# Shaping a minibinder against an Aha1-like domain

The target is the Activator of Hsp90 ATPase homologue 1/2-like C-terminal domain-containing protein from Actinomadura.

Target sequence: MTDASFRPGAALSRDPGTERPVLRLDHRYPRPAERIWRALTDGAELSRWTPWEVAVDPVPGGAIRLAFAGGAPEAGTVTAAEQPRLLEFHWPGIPGSPYDENLRWTVSPDAGGSVLVLDVTLQDLAHAPQSAAGYHLSLAHLDDLLAGRPVRRAQIPPADPRFQPLVDHYTAVLPGEV

Starting binder sequence: MKLSEDEEKRKEYAKELKEQLEEAIEEAEENGDYDLEDIEYLLYRYWQFADPKSDNEDLKNLAEEILELR

In silico complex, binder last:
Amino acid sequence: MTDASFRPGAALSRDPGTERPVLRLDHRYPRPAERIWRALTDGAELSRWTPWEVAVDPVPGGAIRLAFAGGAPEAGTVTAAEQPRLLEFHWPGIPGSPYDENLRWTVSPDAGGSVLVLDVTLQDLAHAPQSAAGYHLSLAHLDDLLAGRPVRRAQIPPADPRFQPLVDHYTAVLPGEV
Amino acid sequence: MKLSEDEEKRKEYAKELKEQLEEAIEEAEENGDYDLEDIEYLLYRYWQFADPKSDNEDLKNLAEEILELR
């Protein structure tokens, strides 16, 4: 319903170094790269456009911690940070789940705005539609935040009524093999 | 516990989480005195371990039931 017009680019590939599947989402935001960097690295902002309470130290070797619903935080590590153009970290799900994923964010200036690219290294290709749907929703919330529109309380993907239609969409458009 | 390293163990844990979530929803519907955040936490955990093909319909149905509790 709302955000029916939000349509990031989406693709699957294989990382030649690890041979792991990589889900790529991309979108152009009409904001400078430093503004996007703050949204990616300021825990208060991350906690607005993602469903988690997030803290991150955006330097190589820095910690990332996320928590949901008052539960114990999951801990991960920043593996690359080159402000404002590159942030890479382990995005911890619940330990042992297939959503324990590596995220690589790149930000490229583009004619008064910036292109944000998210590369997610997946544990299992079968989860790509669910991961794409979840990151799609977060990127739509990021669009609201960057535009200064009200950001609704972010919900975990399955609790968002848009999630299942997006899973169906990405199941139809992403390849089944890479 | 390393459920992602053993598909059988992950499936068993997902089944346990689904049952806990079903019981929590049923109790909430019967009593009306519940902590929605606890139920949402169970949904979060179930989502993280559910099989994207065989459990997807159950996940969808349970998420819809939780929306009705709000």

All structures and binding outcomes here are computed predictions, with no measurements behind them.

## Round 1

In the E37F, Q48I, F49N variant, the predicted interaction with the target is weakened. All three sites lie on the binder's second helix. Phe37 adds contact with target Gly70, and Ile48 keeps target Ile94 and Tyr99. However, Asn49 trades the phenyl ring's packing against target Ile94, Gly96 and Ser97 for a hydrogen bond to Ser97, and the binder shifts. Lost nonpolar coverage may be the cost. The starting design remains the template.

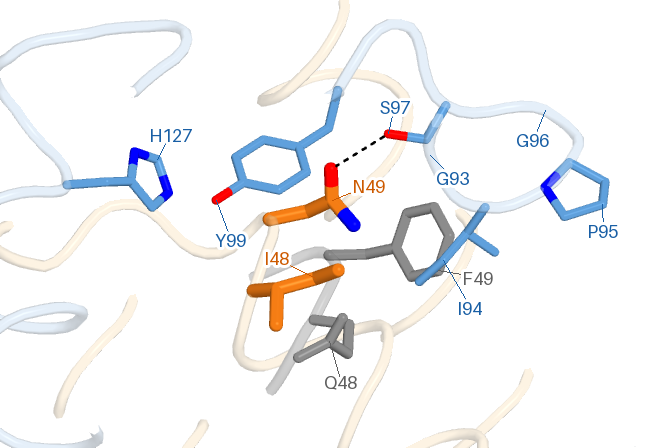
Q48I and F49N near target Ile94, Ser97 and Tyr99, with old side chains gray, new ones orange and target residues blue. In every panel, a dashed line is a polar contact in that particular model; the description keeps to bonds found in a majority of the models.

## Round 2

The effect of Q48M, F49V and L67I on binding, judged against the template, is a predicted improvement. Met48 exchanges glutamine's contacts with target Ile94 and Tyr99 for a backbone hydrogen bond to Ser97, while Val49 keeps a nonpolar group against Ile94. On the third helix, Leu67 only grazes target Ala159, whereas Ile67 rests against both Ala159 and Pro161. Its branching may suit that surface, though the credit cannot be divided. All three mutations are carried forward.

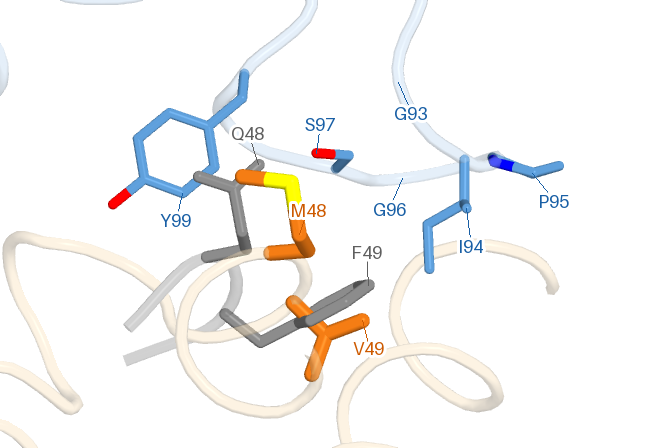
Q48M and F49V beside target Ile94, Ser97 and Tyr99.

## Round 3

Together, E40Y, K60E and I67L make a heavy loser in predicted binding. On the second helix, Tyr40 gains packing against target Ile156 and Ala159, and Glu60 stays against target Gln164. But Leu67 loses target Pro161, the binder moves, and its Val49 leaves target Ile94. The bulky tyrosine may gain local contact at the expense of the overall fit.

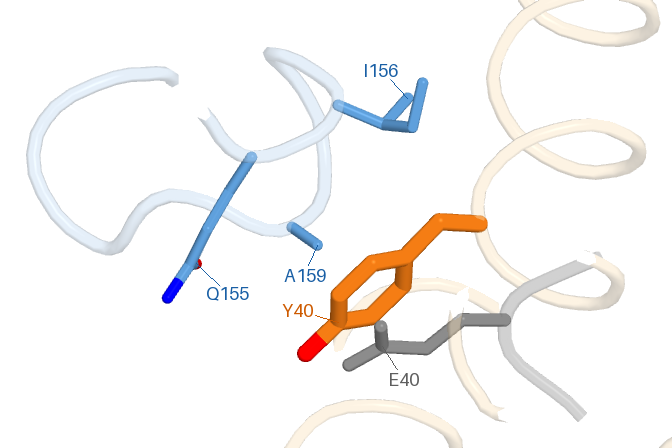
E40Y beside target Gln155, Ile156 and Ala159.

## Round 4

For D6L, D51Y and K53R, the computed binding call is greatly weakened relative to the template. In the template, first-helix Asp6 touches target Pro95, loop residue Asp51 skims target Pro98 and His127, and Lys53 forms a salt bridge with target Asp124. The variant keeps that positive charge and removes two negative ones, but it cannot be placed reliably on the target, so contacts cannot explain the loss.

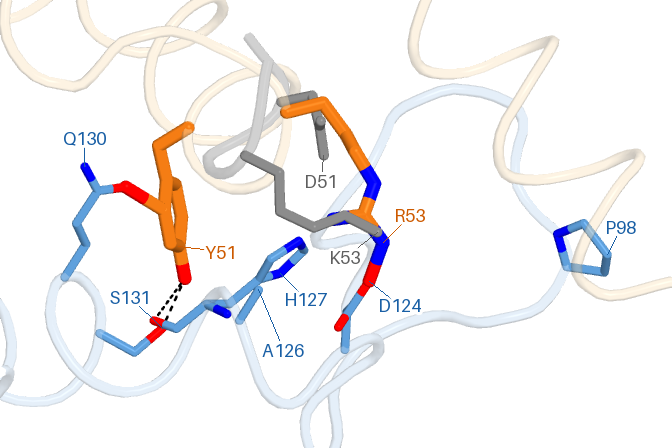
D51Y and K53R near target Pro98, Asp124, Ala126 and His127.

## Round 5

Modelling D6L, E40Y and A63V suggests much poorer binding to the target. No dependable bound arrangement emerges. The template's Ala63, on the third helix, sits against target Pro158, where a branched valine might be crowded. Both other mutations have already appeared in steep predicted losses, so the cause stays open.

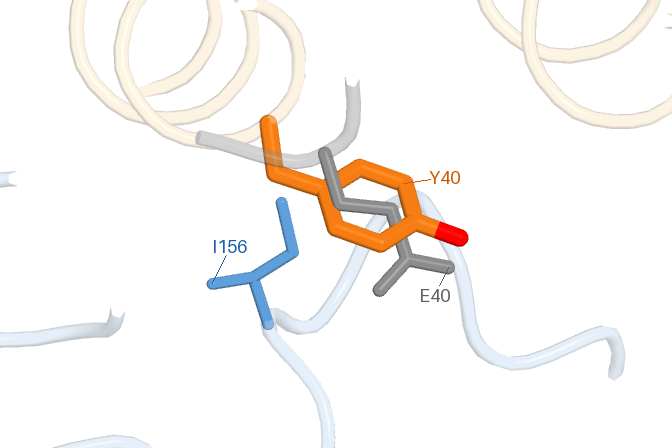
E40Y next to target Ile156.

## Round 6

Due to E37D, R45K, P52V and A63S, the modelled interaction is reinforced. Asp37 meets target Phe68 and Ala69, and Lys45 meets target Ile94, where their predecessors make no lasting contact. In the binder's loop, Val52 lies against target Ala126 and His127, replacing proline's contacts with Pro98, His127 and Gln130. Ser63 keeps target Pro158.

The binder's unchanged Glu40 now contacts target Ile156 and Ala159 and hydrogen-bonds to the Ile156 backbone, so some of the benefit may be indirect. This variant becomes the template.

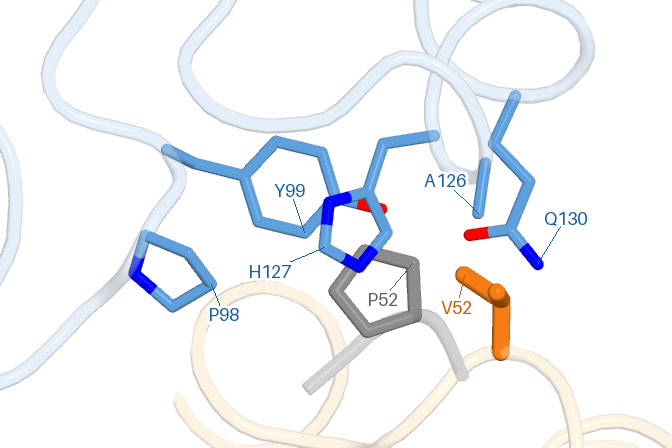
P52V among target Pro98, Ala126, His127 and Gln130.

## Round 7

In the Y44V, V49L, K60Q variant, the predicted interaction is severely weakened. Tyr44, on the second helix, spans target Trp52, Ile94 and Ile156, while the smaller valine touches Phe68 and Ile156. The binder shifts, and its Glu40 loses the bond to the target backbone. Leu49 keeps target Ser97 and Gln60 adds a hydrogen bond to target Gln164, leaving the missing aromatic ring as the likeliest cause.

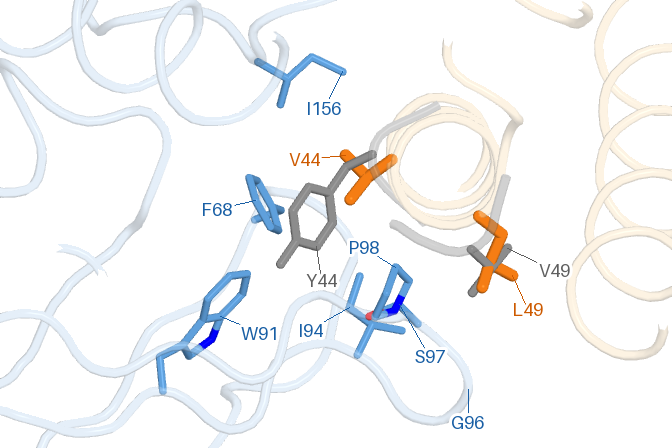
Y44V and V49L with target Phe68, Ile94, Ser97 and Ile156.

## Round 8

The expected effect of Y41H, W47F and S63W on binding is a large reduction. No trustworthy complex is obtained. The template's Tyr41 hydrogen-bonds to target Glu74, while its Trp47 bonds to target Gln130 and nestles against Pro157, Pro158 and Phe163. Phenylalanine lacks tryptophan's hydrogen-bond donor, histidine has less reach than tyrosine, and Trp63 may be too large beside target Pro158. Any of these could contribute.

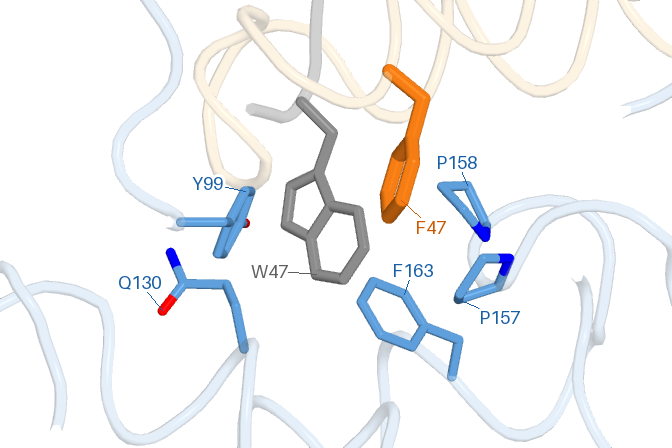
W47F among target Gln130, Pro157, Pro158 and Phe163.

## Round 9

The set K45L, M48Y, A50M and I67E is a predicted loser by a wide margin. Its position on the target is unresolved. In the template, Lys45 and Met48 both touch target Ile94, Met48 also meets Tyr99, and Ala50 has no regular partner. A rigid tyrosine may fit poorly in place of flexible methionine, and Glu67 would bring charge to the target's nonpolar Ala159 and Pro161.

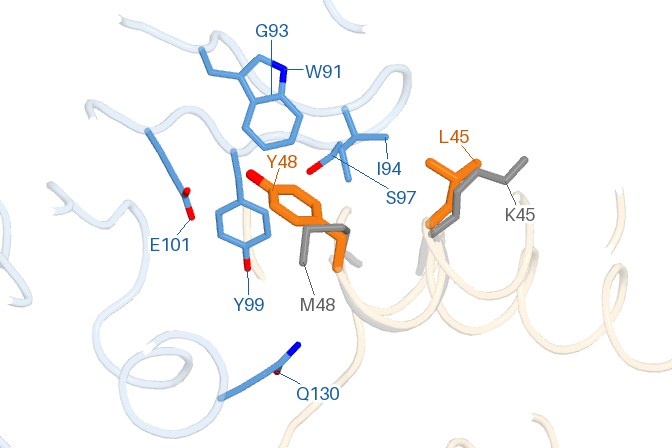
M48Y and K45L near target Ile94, Ser97 and Tyr99.

## Round 10

For Y13D, K45V and K60Q, predicted binding is weakened relative to the template. First-helix Tyr13 and second-helix Lys45 both reach target Ile94, but neither shorter replacement holds a contact. Gln60 stays against target Gln164, while the binder's Tyr41 loses its hydrogen bond to target Glu74. Partly uncovering the hydrophobic Ile94 plausibly contributes.

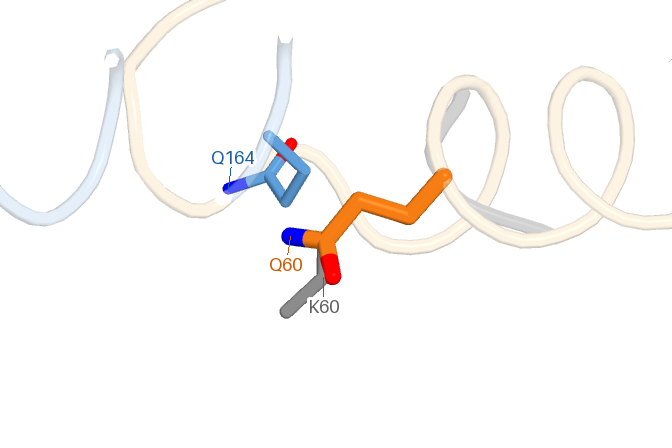
K60Q beside target Gln164.

## Round 11

Modelling R10G, E40D, M48L and I67E points to far poorer binding. Gly10 gives up arginine's contact with target Pro98, and Glu67 leaves target Ala159 and Pro161. Asp40, one methylene shorter than glutamate, bonds to target Gln155 instead of the Ile156 backbone and loses the surrounding packing. The binder's Trp47 also loses its bond to target Gln130. Leu48 reproduces methionine's contacts, making it the least obvious suspect.

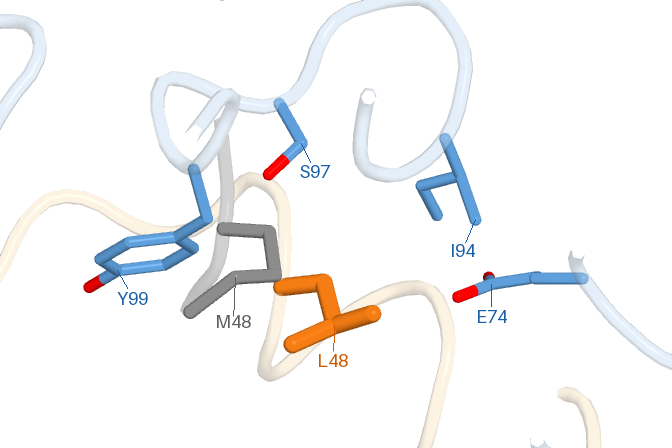
M48L with target Ile94, Ser97 and Tyr99.

## Round 12

Due to K45L, W47S, M48Q and D55N, the computed interaction is badly undermined. Ser47 retains only target Pro158 from tryptophan's broad footprint, and Gln48 keeps target Ile94 but loses Tyr99 and Ser97. Leu45 still meets Ile94, and binder position 55 has no consistent partner either way. The binder settles differently, plausibly because the indole no longer anchors it.

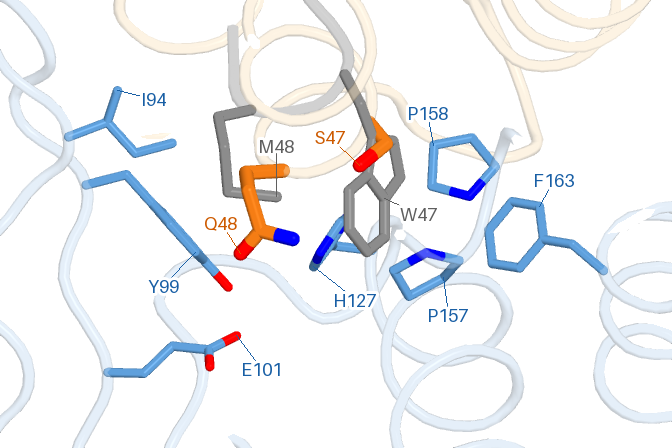
W47S and M48Q near target Ile94, Tyr99, Pro158 and Phe163.

## Round 13

In the R10K, Y13F, D37E, Y44L variant, the predicted interaction is sharply weakened. Lys10 moves to target Tyr99, Phe13 leaves target Ile94 for Gly96, Ser97 and Pro98, and Glu37 loses target Phe68. Leu44, like valine earlier, touches target Phe68 and Ile156 but misses Trp52 and Ile94. Again the binder shifts and its Glu40 loses the backbone bond, suggesting that hydrophobicity alone cannot replace Tyr44.

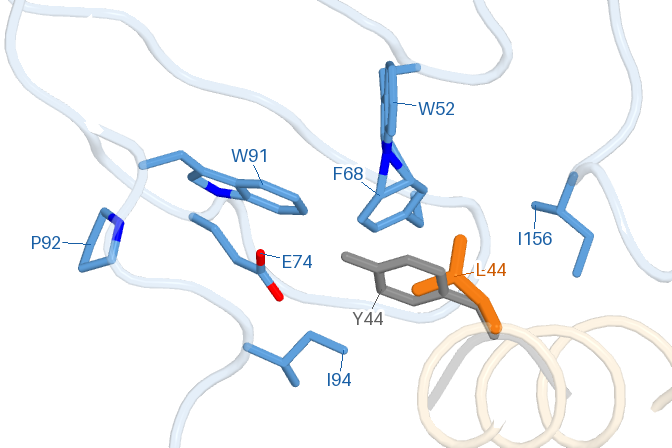
Y44L among target Trp52, Phe68, Ile94 and Ile156.

## Round 14

The effect of D37F, E40Y, W47S and I67M on predicted binding is a steep reduction. With no credible placement, the new contacts are unknown. The mutations disturb the binder's partners for target Phe68, Ile156, Gln130 and Pro161 at once. Losing both the Glu40 carboxylate and the Trp47 indole is a plausible cause.

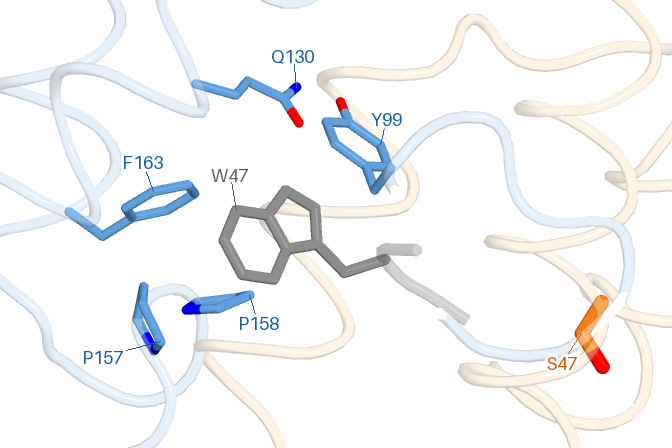
W47S, laid onto the template's pose, near target Gln130, Pro157, Pro158 and Phe163.

## Round 15

Together, N56E, S63A and R70Q make a predicted winner for binding the target. At the binder's C-terminus, Arg70 only brushes target Gln155, whereas Gln70 hydrogen-bonds to it and to the Ala159 backbone. An amide can both donate and accept such bonds, which may outweigh Glu56 losing asparagine's bond to target Gln130. Ala63 keeps target Pro158. All three mutations are retained.

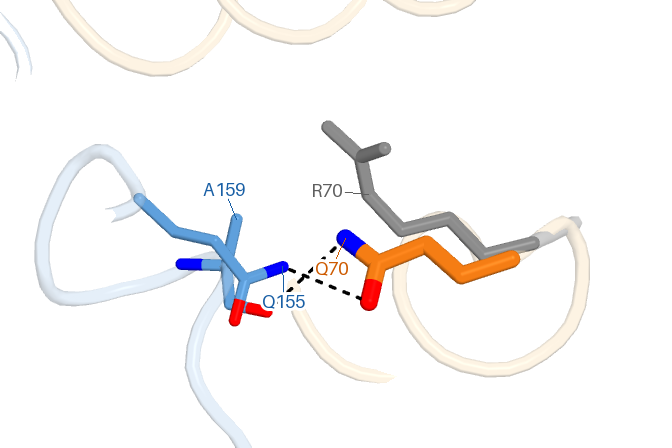
R70Q beside target Gln155 and Ala159.

## The final design

The round 15 variant is the best overall and is predicted to bind far better than the start. It carries E37D, R45K, Q48M, F49V, P52V, N56E, L67I and R70Q.

Final binder sequence: MKLSEDEEKRKEYAKELKEQLEEAIEEAEENGDYDLDDIEYLLYKYWMVADVKSDEEDLKNLAEEIIELQ

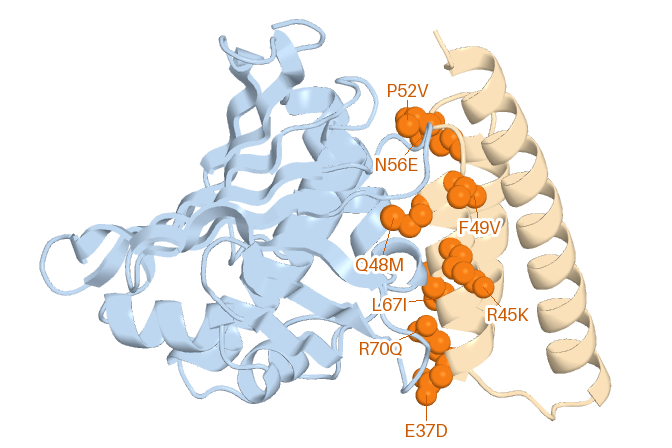
The final complex, with the target pale blue, the binder pale orange and side chains that differ from the start as orange spheres.

## What this target wants from a binder

No mutation is tested alone, so these preferences are inferences. The predictions favor a second helix built around Glu40, Tyr44 and Trp47. Glutamate reaches the target's Ile156 backbone, tyrosine spans target Trp52 and Ile156, and tryptophan covers target Pro157, Pro158 and Phe163 while bonding to Gln130.

Around this core, they favor medium-sized nonpolar side chains: Met48 at target Tyr99, Val49 at target Ile94, Val52 at target Ala126 and His127, and Ile67 at target Ala159 and Pro161. Binder position 63 suits a small alanine or serine. Polar partners finish the edges, with Gln70 bonding to target Gln155 and Asp37 forming a salt bridge with target Arg153 in the final complex.

The predictions disfavor shrinking the binder's aromatics at 44 and 47, shortening or enlarging Glu40, adding bulk at 63 and placing a negative charge at 67.